Design review: a minibinder against a Herpetosiphon cysteine methyltransferase

The target is a cysteine methyltransferase from Herpetosiphon, or possibly one domain of it.

Target sequence: MQQLTVEQVATPIGDVVIISSPQGVVYLDFGDNQARCQRLLSQRYGSFELIPTAQSDLSAAVAHYFAGDLAALDPIKVDLAGSEFQRKVWLSLREIGVGQTMSYGQLAAKVGTPSAARAIGMTNGLNPISLVLPCHRVIGANKSLTGYAGGLERKRWLLRHEGAQFKDLPKQTSFELV

Starting binder, 67 residues: SIEQKIEIYEDEEGNQTLAVIYNFKVKGKKYRLTVKYFFEGKVTEEDIEIYGEEAFEELEELIKKLN

Modelled complex:
């Protein structure tokens, strides 16, 4: 049974949960994604135990990022699993600078699979360490917002916080009993 | 079962709309969910894949609420 530490920090867009091994951060996401957290950690570890800890330098770094120190997350050490392709995609996300974005097609080309935008999107959806591996900076080819595990409102907030250029893609949802 | 349909419409200015349509059944009732995305310019194959996945996530959340 893997033992992992957990800490939580409040942010303007929701509480962030940080889960770590001795080697580094293994999971970071908003606290209302508990099912996703369970799914990703169970896939990696099988069984695991979360041990609550006092807030650490990790929580402080997240708080600093939300307070405007946009480089505060850069030194955070990560402990990644996943396939070689997944790790290549996730680590390449850190190369997208604050205030910058990359399309799914551009990221696919960067990691050597230029026609694999769907695989990139799926891999971004499995990103275990949000913010630190900045999948929110990957958007549509015409700078349109796309899906984000934390929700489009959070993705919009993060991109605005970082000064990135993007377009809100208008959408309309209708639902009816047939 | 869940049936997905993809439709693309174009206006007079050449701007396209992607409609992702789901017909599905929960507890014996039949429903339709339509999610339309309004583009400036043309919808690409990449857009269909990405926004199709987003619309499917919306469908999954709706089915959970209907159960």
């Amino acid at each position: 049974m893997q033992q992992l530490t957990v800490e939580q920090v409040a942010t303007p867009i929701g509480d962030v949960v940080i889960i770590s091994s001795p080697q580094g951060v293994v999971y970071l996401d908003f606290g209302d994604n508990q099912a996703r957290c369970q799914r990703l950690l169970s896939q990696r570890y099988g069984s695991f135990e979360l041990i609550p800890t006092a807030q650490s330098d990790l929580s402080a770094a997240v708080a600093h990022y939300f307070a405007g120190d946009l480089a505060a997350l850069d030194p955070i050490k990560v402990d990644l699993a996943g396939s070689e392709f997944q790790r290549k995609v996730w680590l390449s996300l850190r190369e997208i600078g604050v205030g910058q974005t990359m399309s799914y097609g551009q990221l696919a080309a960067k990691v050597g699979t230029p026609s694999a935008a769907r695989a990139i999107g799926m891999t971004n959806g499995l990103n275990p360490i949000s913010l630190v591996l900045p999948c929110h900076r990957v958007i549509g080819a015409n700078k349109s917002l796309t899906g984000y595990a934390g929700g489009l409102e959070r993705k919009r907030w993060l991109l605005r916080h970082e000064g990135a250029q993007f377009k809100d893609l208008p959408k309309q949802t209708s639902f009816e009993l047939v | 079962s869940i049936e997905q349909k993809i439709e693309i419409y174009e206006d007079e200015e050449g701007n396209q709309t992607l409609a992702v349509i789901y017909n599905f059944k929960v507890k014996g009732k039949k429903y339709r969910l339509t999610v339309k995305y309004f583009f400036e310019g043309k919808v690409t194959e990449e857009d269909i894949e990405i926004y199709g996945e987003e619309a499917f996530e919306e469908l999954e959340e709706l089915i959970k609420k209907l159960n």

All structures and effects on binding described here are inferred by computation, and none has been measured.

Round 1 makes the swaps p.Lys36Gly and p.Tyr37Leu in the starting binder, and the result is a predicted loss. In the template, meaning the best design so far, both residues lie on the third strand. Lys36 forms a backbone hydrogen bond with target Gln172, while Tyr37 rests against target Leu169 and Lys171. The variant cannot be placed reliably on the target. Flexible glycine may loosen the strand, and leucine may cover less surface than the ring, but their effects cannot be separated.

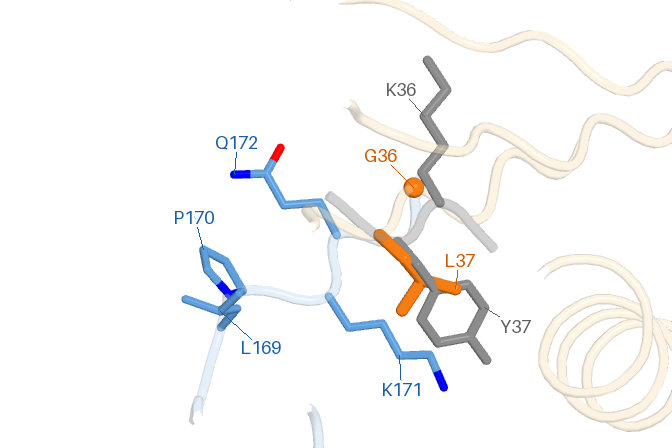
The swaps p.Lys36Gly and p.Tyr37Leu near target Leu169 to Gln172, with old side chains in gray, new ones in orange and target residues in blue. The close-ups each come from a single predicted structure, whose polar contacts are dashed; the text counts only contacts that most of the models share.

Round 2, p.Thr34Ser with p.Glu40Tyr, leaves predicted binding about the same. Serine keeps the third strand's hydrogen bond to target Ser174, as expected for a bond between backbones. In the following loop, binder position 40 trades a salt bridge with target Lys167 for tyrosine packing against target Glu153. Either the bridge matters little or the new contact compensates. Neither swap is kept.

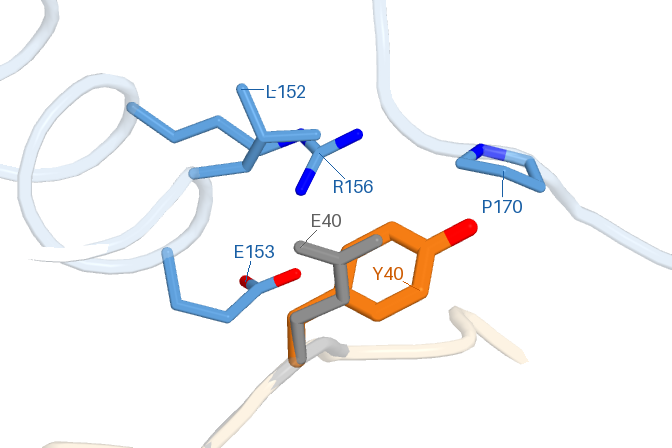
The swap p.Glu40Tyr near target Leu152, Glu153, Arg156 and Pro170, with the old binder laid onto the new pose.

In round 3, p.Glu49Lys and p.Gly52Ala make no appreciable difference to predicted binding. Both sit in the binder's helix. Glu49 only grazes target Arg118, lysine finds no lasting partner, and position 52 stays out of steady contact with either residue. Binder Tyr51 loses its hydrogen bond to the backbone of target Leu145 without evident net cost. The template stands.

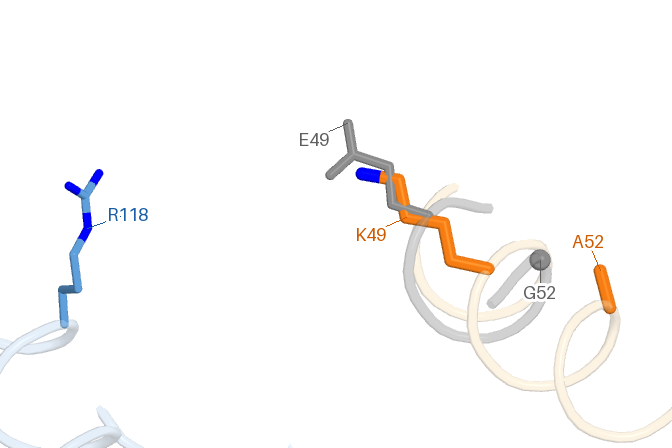
The swaps p.Glu49Lys and p.Gly52Ala, shown with target Arg118.

Round 4 pairs p.Lys29Arg with p.Glu40Asp and is predicted to be neutral. On the third strand, arginine lies against target Leu177 as lysine does, both having a long aliphatic stem. The shorter aspartate hardly reaches target Lys167, and binder Tyr51 picks up a hydrogen bond to target Ser144. The pair is not carried forward.

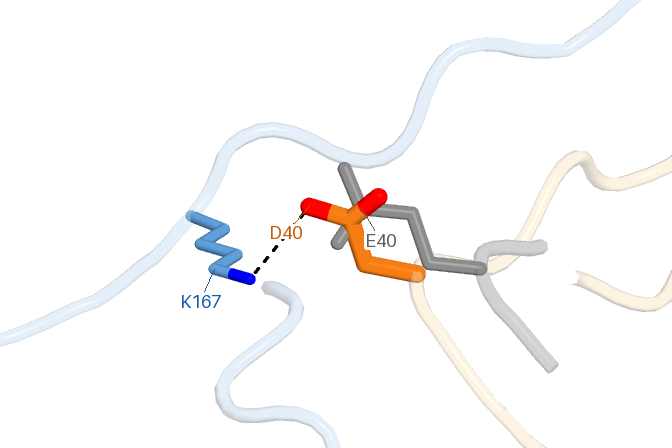
The swap p.Glu40Asp beside target Lys167.

Round 5 introduces p.Glu46Met and p.Leu66Trp, which are predicted to impair binding severely. These residues lie near opposite ends of the template's helix, where Glu46 hydrogen-bonds to the backbone of target Gly105 and Leu66 touches target Phe175. No dependable pose emerges for the variant, which is dropped. Methionine cannot reproduce a carboxylate's hydrogen bonding, and tryptophan may be too bulky beside the target's ring; either could be responsible.

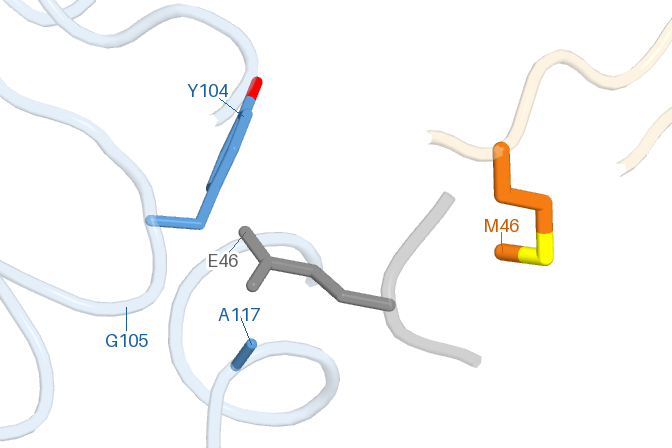
The swap p.Glu46Met near target Tyr104, Gly105 and Ala117, with the variant laid onto the earlier design's pose.

With p.Lys36His and p.Ile50Phe, round 6 yields neither a predicted gain nor a loss. Histidine preserves the backbone bond to target Gln172. In the helix, Ile50 sits against target Tyr104 and Thr146, whereas phenylalanine makes no consistent contact. A new salt bridge between binder Glu54 and target Lys171 may offset this, or the isoleucine's packing may be worth little. The template is unchanged.

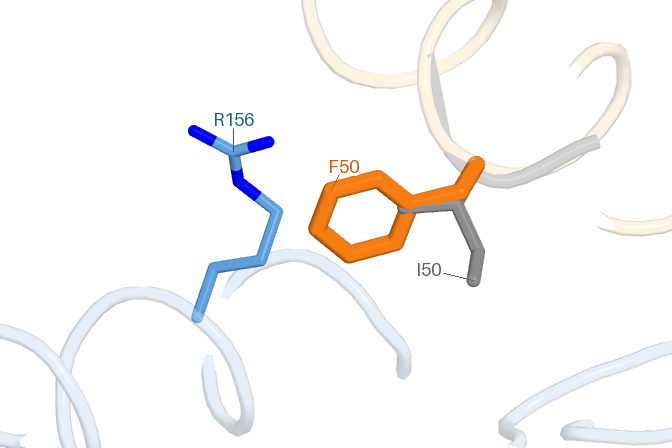
The swap p.Ile50Phe with target Arg156, the old binder laid onto the new pose.

Round 7 combines p.Phe24Ser and p.Ile50Val for a large predicted loss, and both are discarded. Phe24, on the binder's second strand, only brushes target Phe175, and the variant's placement is too uncertain to assign new contacts. Replacing an aromatic ring with small, polar serine may undermine the binder's own core. Valine could also weaken the packing against target Tyr104 and Thr146, although round 6 suggests that this packing can be spared.

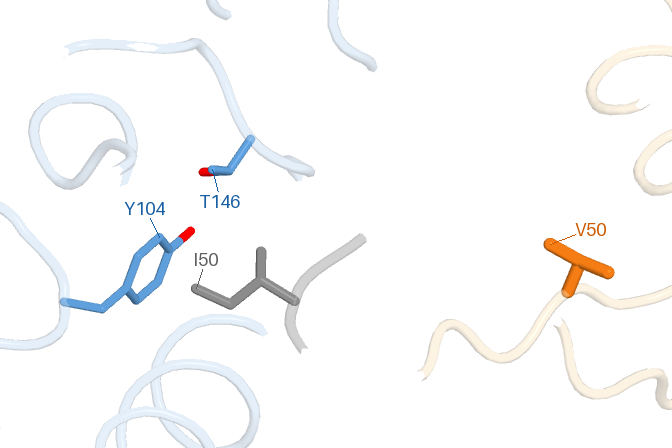
The swap p.Ile50Val near target Tyr104 and Thr146, with the variant laid onto the earlier design's pose.

In round 8, p.Glu40Asp and p.Leu62Ile leave predicted binding level with the template. Aspartate again gives up the salt bridge to target Lys167, while isoleucine retains the helix's contact with target Phe175. Binder Phe24 and Leu33 also settle against that ring, and binder Glu54 pairs with target Lys171, but binder Tyr37 leaves target Leu169. The hydrophobic patch seems to accept a modest change of shape. Neither swap is adopted.

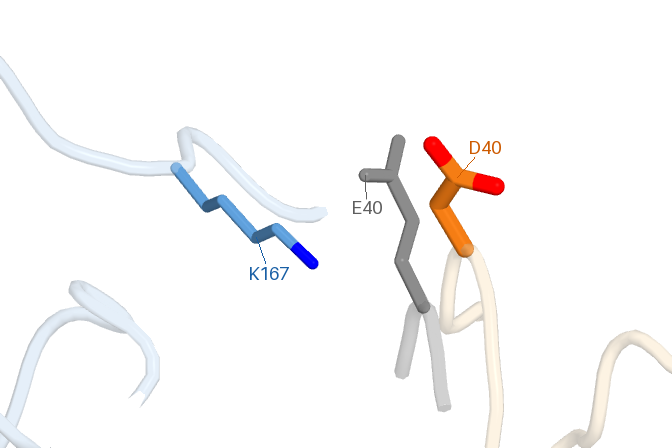
The swap p.Glu40Asp, shown with target Lys167.

Round 9 tests p.Lys36Glu with p.Tyr37Pro, a pair predicted to impair binding. The template's backbone bond to target Gln172 and ring contacts with target Leu169 and Lys171 give way to a complex that cannot be modelled with confidence. Proline lacks an amide hydrogen and fits poorly within a strand, so it may disturb the pairing. Both this round and round 1 remove binder Tyr37, which suggests that the ring matters, though each also alters position 36. The template stays.

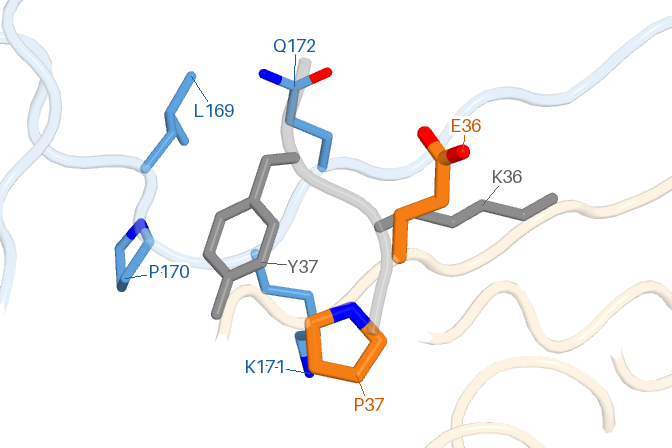
The swaps p.Lys36Glu and p.Tyr37Pro alongside target Leu169, Pro170, Lys171 and Gln172.

Round 10, p.Tyr31Asp with p.Tyr51Leu, gives a predicted loss and is set aside. On the third strand, Tyr31 covers target Phe175 and Leu177. In the helix, Tyr51 hydrogen-bonds to the backbone of target Leu145 and touches target Thr146 and Leu169. The variant has no trustworthy pose, but both swaps are plausible causes: aspartate brings charge to a hydrophobic surface, and leucine has no hydroxyl for the hydrogen bond.

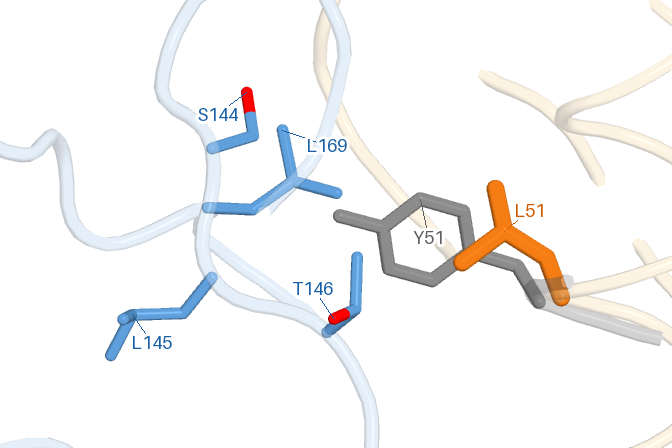
The swap p.Tyr51Leu near target Ser144, Leu145, Thr146 and Leu169, with the variant laid onto the earlier design's pose.

Round 11 brings p.Lys36Gln and p.Glu49Asp, with essentially no predicted effect. Glutamine, like histidine, maintains the backbone bond to target Gln172, and aspartate makes fuller contact with target Arg118 than glutamate does. Binder Glu46 now touches target Tyr104, and binder Tyr51 bonds to target Ser144. These extra contacts bring no clear benefit, so the template is retained.

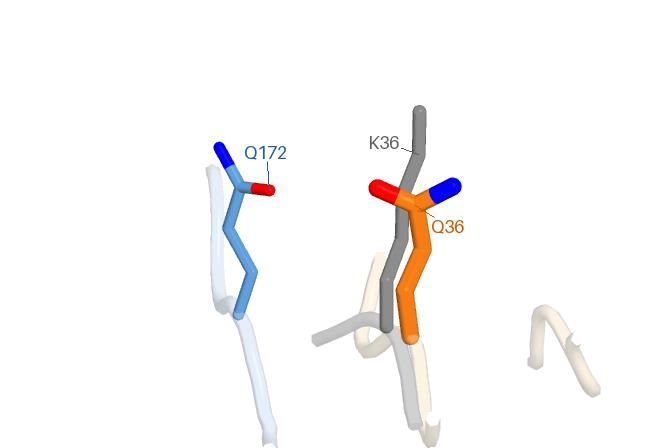
The swap p.Lys36Gln opposite target Gln172.

In round 12, p.Val35Ile and p.Glu57Lys leave the prediction about where it is. On the third strand, valine and isoleucine alike only skim target Lys171, Gln172 and Thr173, and helix position 57 has no stable partner on the target before or after. Binder Glu40 and Ile50 gain contacts with target Asn142 and Gly147 respectively, while binder Glu58 loses its hydrogen bond to target Thr173. The starting design remains the template.

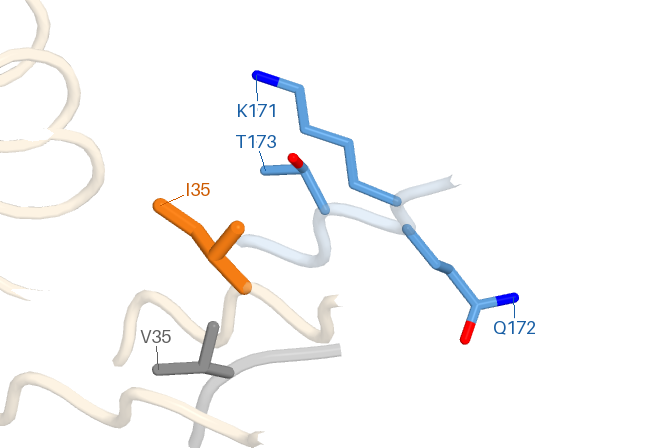
The swap p.Val35Ile near target Lys171, Gln172 and Thr173.

Round 13 makes p.Lys42Trp and p.Ile50Thr, and the outcome is a large predicted gain. Loop residue Lys42 has no lasting target contact, but tryptophan lies against Ala117 and Arg118 on a target helix, where its broad ring can cover a methyl group and a long side chain. Binder position 50 moves from target Tyr104 and Thr146 to Gly147 and Leu152, adding a hydrogen bond to the backbone of target Tyr148. Threonine plausibly suits this loop because it offers both a methyl and a hydroxyl. Binder Glu40 also gains packing and a hydrogen bond to the backbone at target Asn142, and binder Glu46 meets target Gly147. Neither swap can be credited alone, and both enter the template.

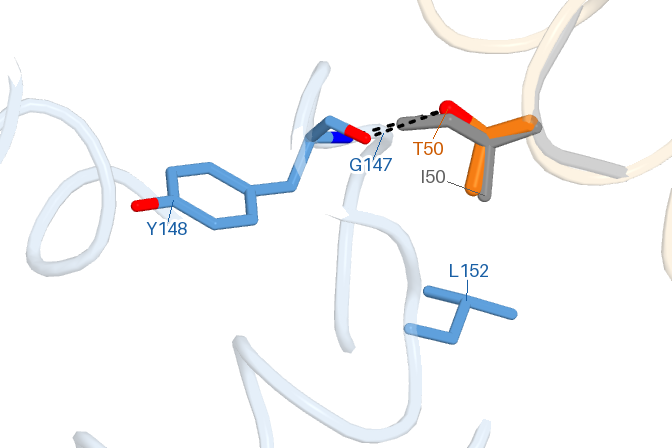
The swap p.Ile50Thr near target Gly147, Tyr148 and Leu152, with the old binder laid onto the new pose.

Round 14 adds p.Lys29Arg and p.Glu53Lys to this template and is predicted to improve binding. Arginine keeps lysine's contact with target Leu177, helix position 53 makes no steady contact in either form, and binder Glu54 loses a salt bridge to target Arg156. The contacts do not explain the gain. Lysine might ease repulsion within the glutamate-rich helix, but that is conjecture. Both swaps are carried forward.

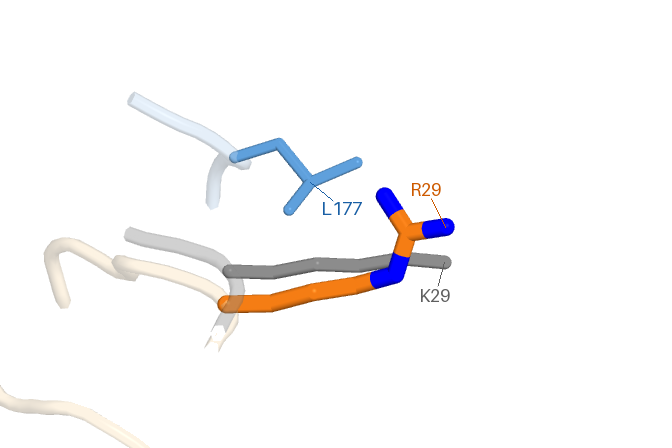
The swap p.Lys29Arg beside target Leu177.

Round 15 applies p.Val35Ile and p.Glu57Lys to the updated template, producing a predicted gain, and both are kept. As in round 12, position 35 only skims target Lys171 to Thr173, position 57 has no steady contact, and binder Glu58 loses its bond to target Thr173. Nothing in these contacts accounts for the improvement, which may reflect the binder's internal packing or charge balance. Since the same pair is neutral in the starting design, its value appears to depend on the surrounding sequence.

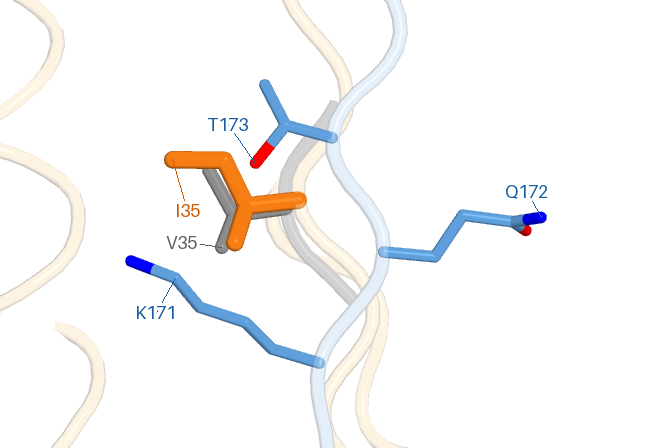
The swap p.Val35Ile, shown with target Lys171, Gln172 and Thr173.

The best design overall comes from round 15 and carries p.Lys29Arg, p.Val35Ile, p.Lys42Trp, p.Ile50Thr, p.Glu53Lys and p.Glu57Lys. It shows a large predicted gain over the start, and its interface is modelled with confidence.

Final binder: SIEQKIEIYEDEEGNQTLAVIYNFKVKGRKYRLTIKYFFEGWVTEEDIETYGKEAFKELEELIKKLN

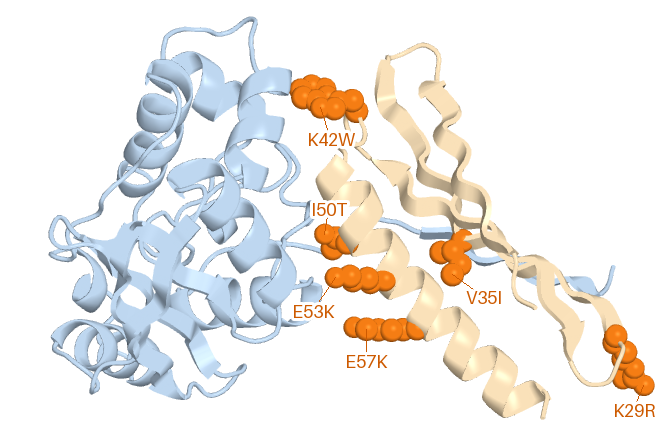
The whole final complex, with the target in pale blue, the binder in pale orange and side chains that differ from the start as orange spheres.

The predictions favor a binder strand that pairs with the target's C-terminal stretch, with binder Lys30, Arg32, Thr34, Lys36 and Phe38 bonding backbone to backbone with target Val178, Glu176, Ser174, Gln172 and Pro170. There is some side-chain freedom here, since serine at 34 and histidine or glutamine at 36 are tolerated. Hydrophobic residues flank the pairing: binder Tyr31, Leu33, Leu62 and Leu66 gather around target Phe175, and binder Phe39 and Tyr51 cover target Leu169. Binder Arg32 and Glu58 supply opposite charges for target Glu176 and Lys171.

Beyond the strand, the predictions favor tryptophan at binder position 42, against target Ala117 and Arg118, together with threonine at 50. Binder Glu40, Glu46, Asp47, Thr50 and Tyr51 all hydrogen-bond to the target backbone between Asn142 and Ala149, so polar groups appear to suit this region. Arg29, Ile35, Lys53 and Lys57 are favored in that setting, for unclear reasons. The changes to avoid, each implicated only as half of a pair, are glycine or proline within the pairing strand, loss of the rings at binder positions 24, 31, 37 and 51, methionine at 46 and tryptophan at 66.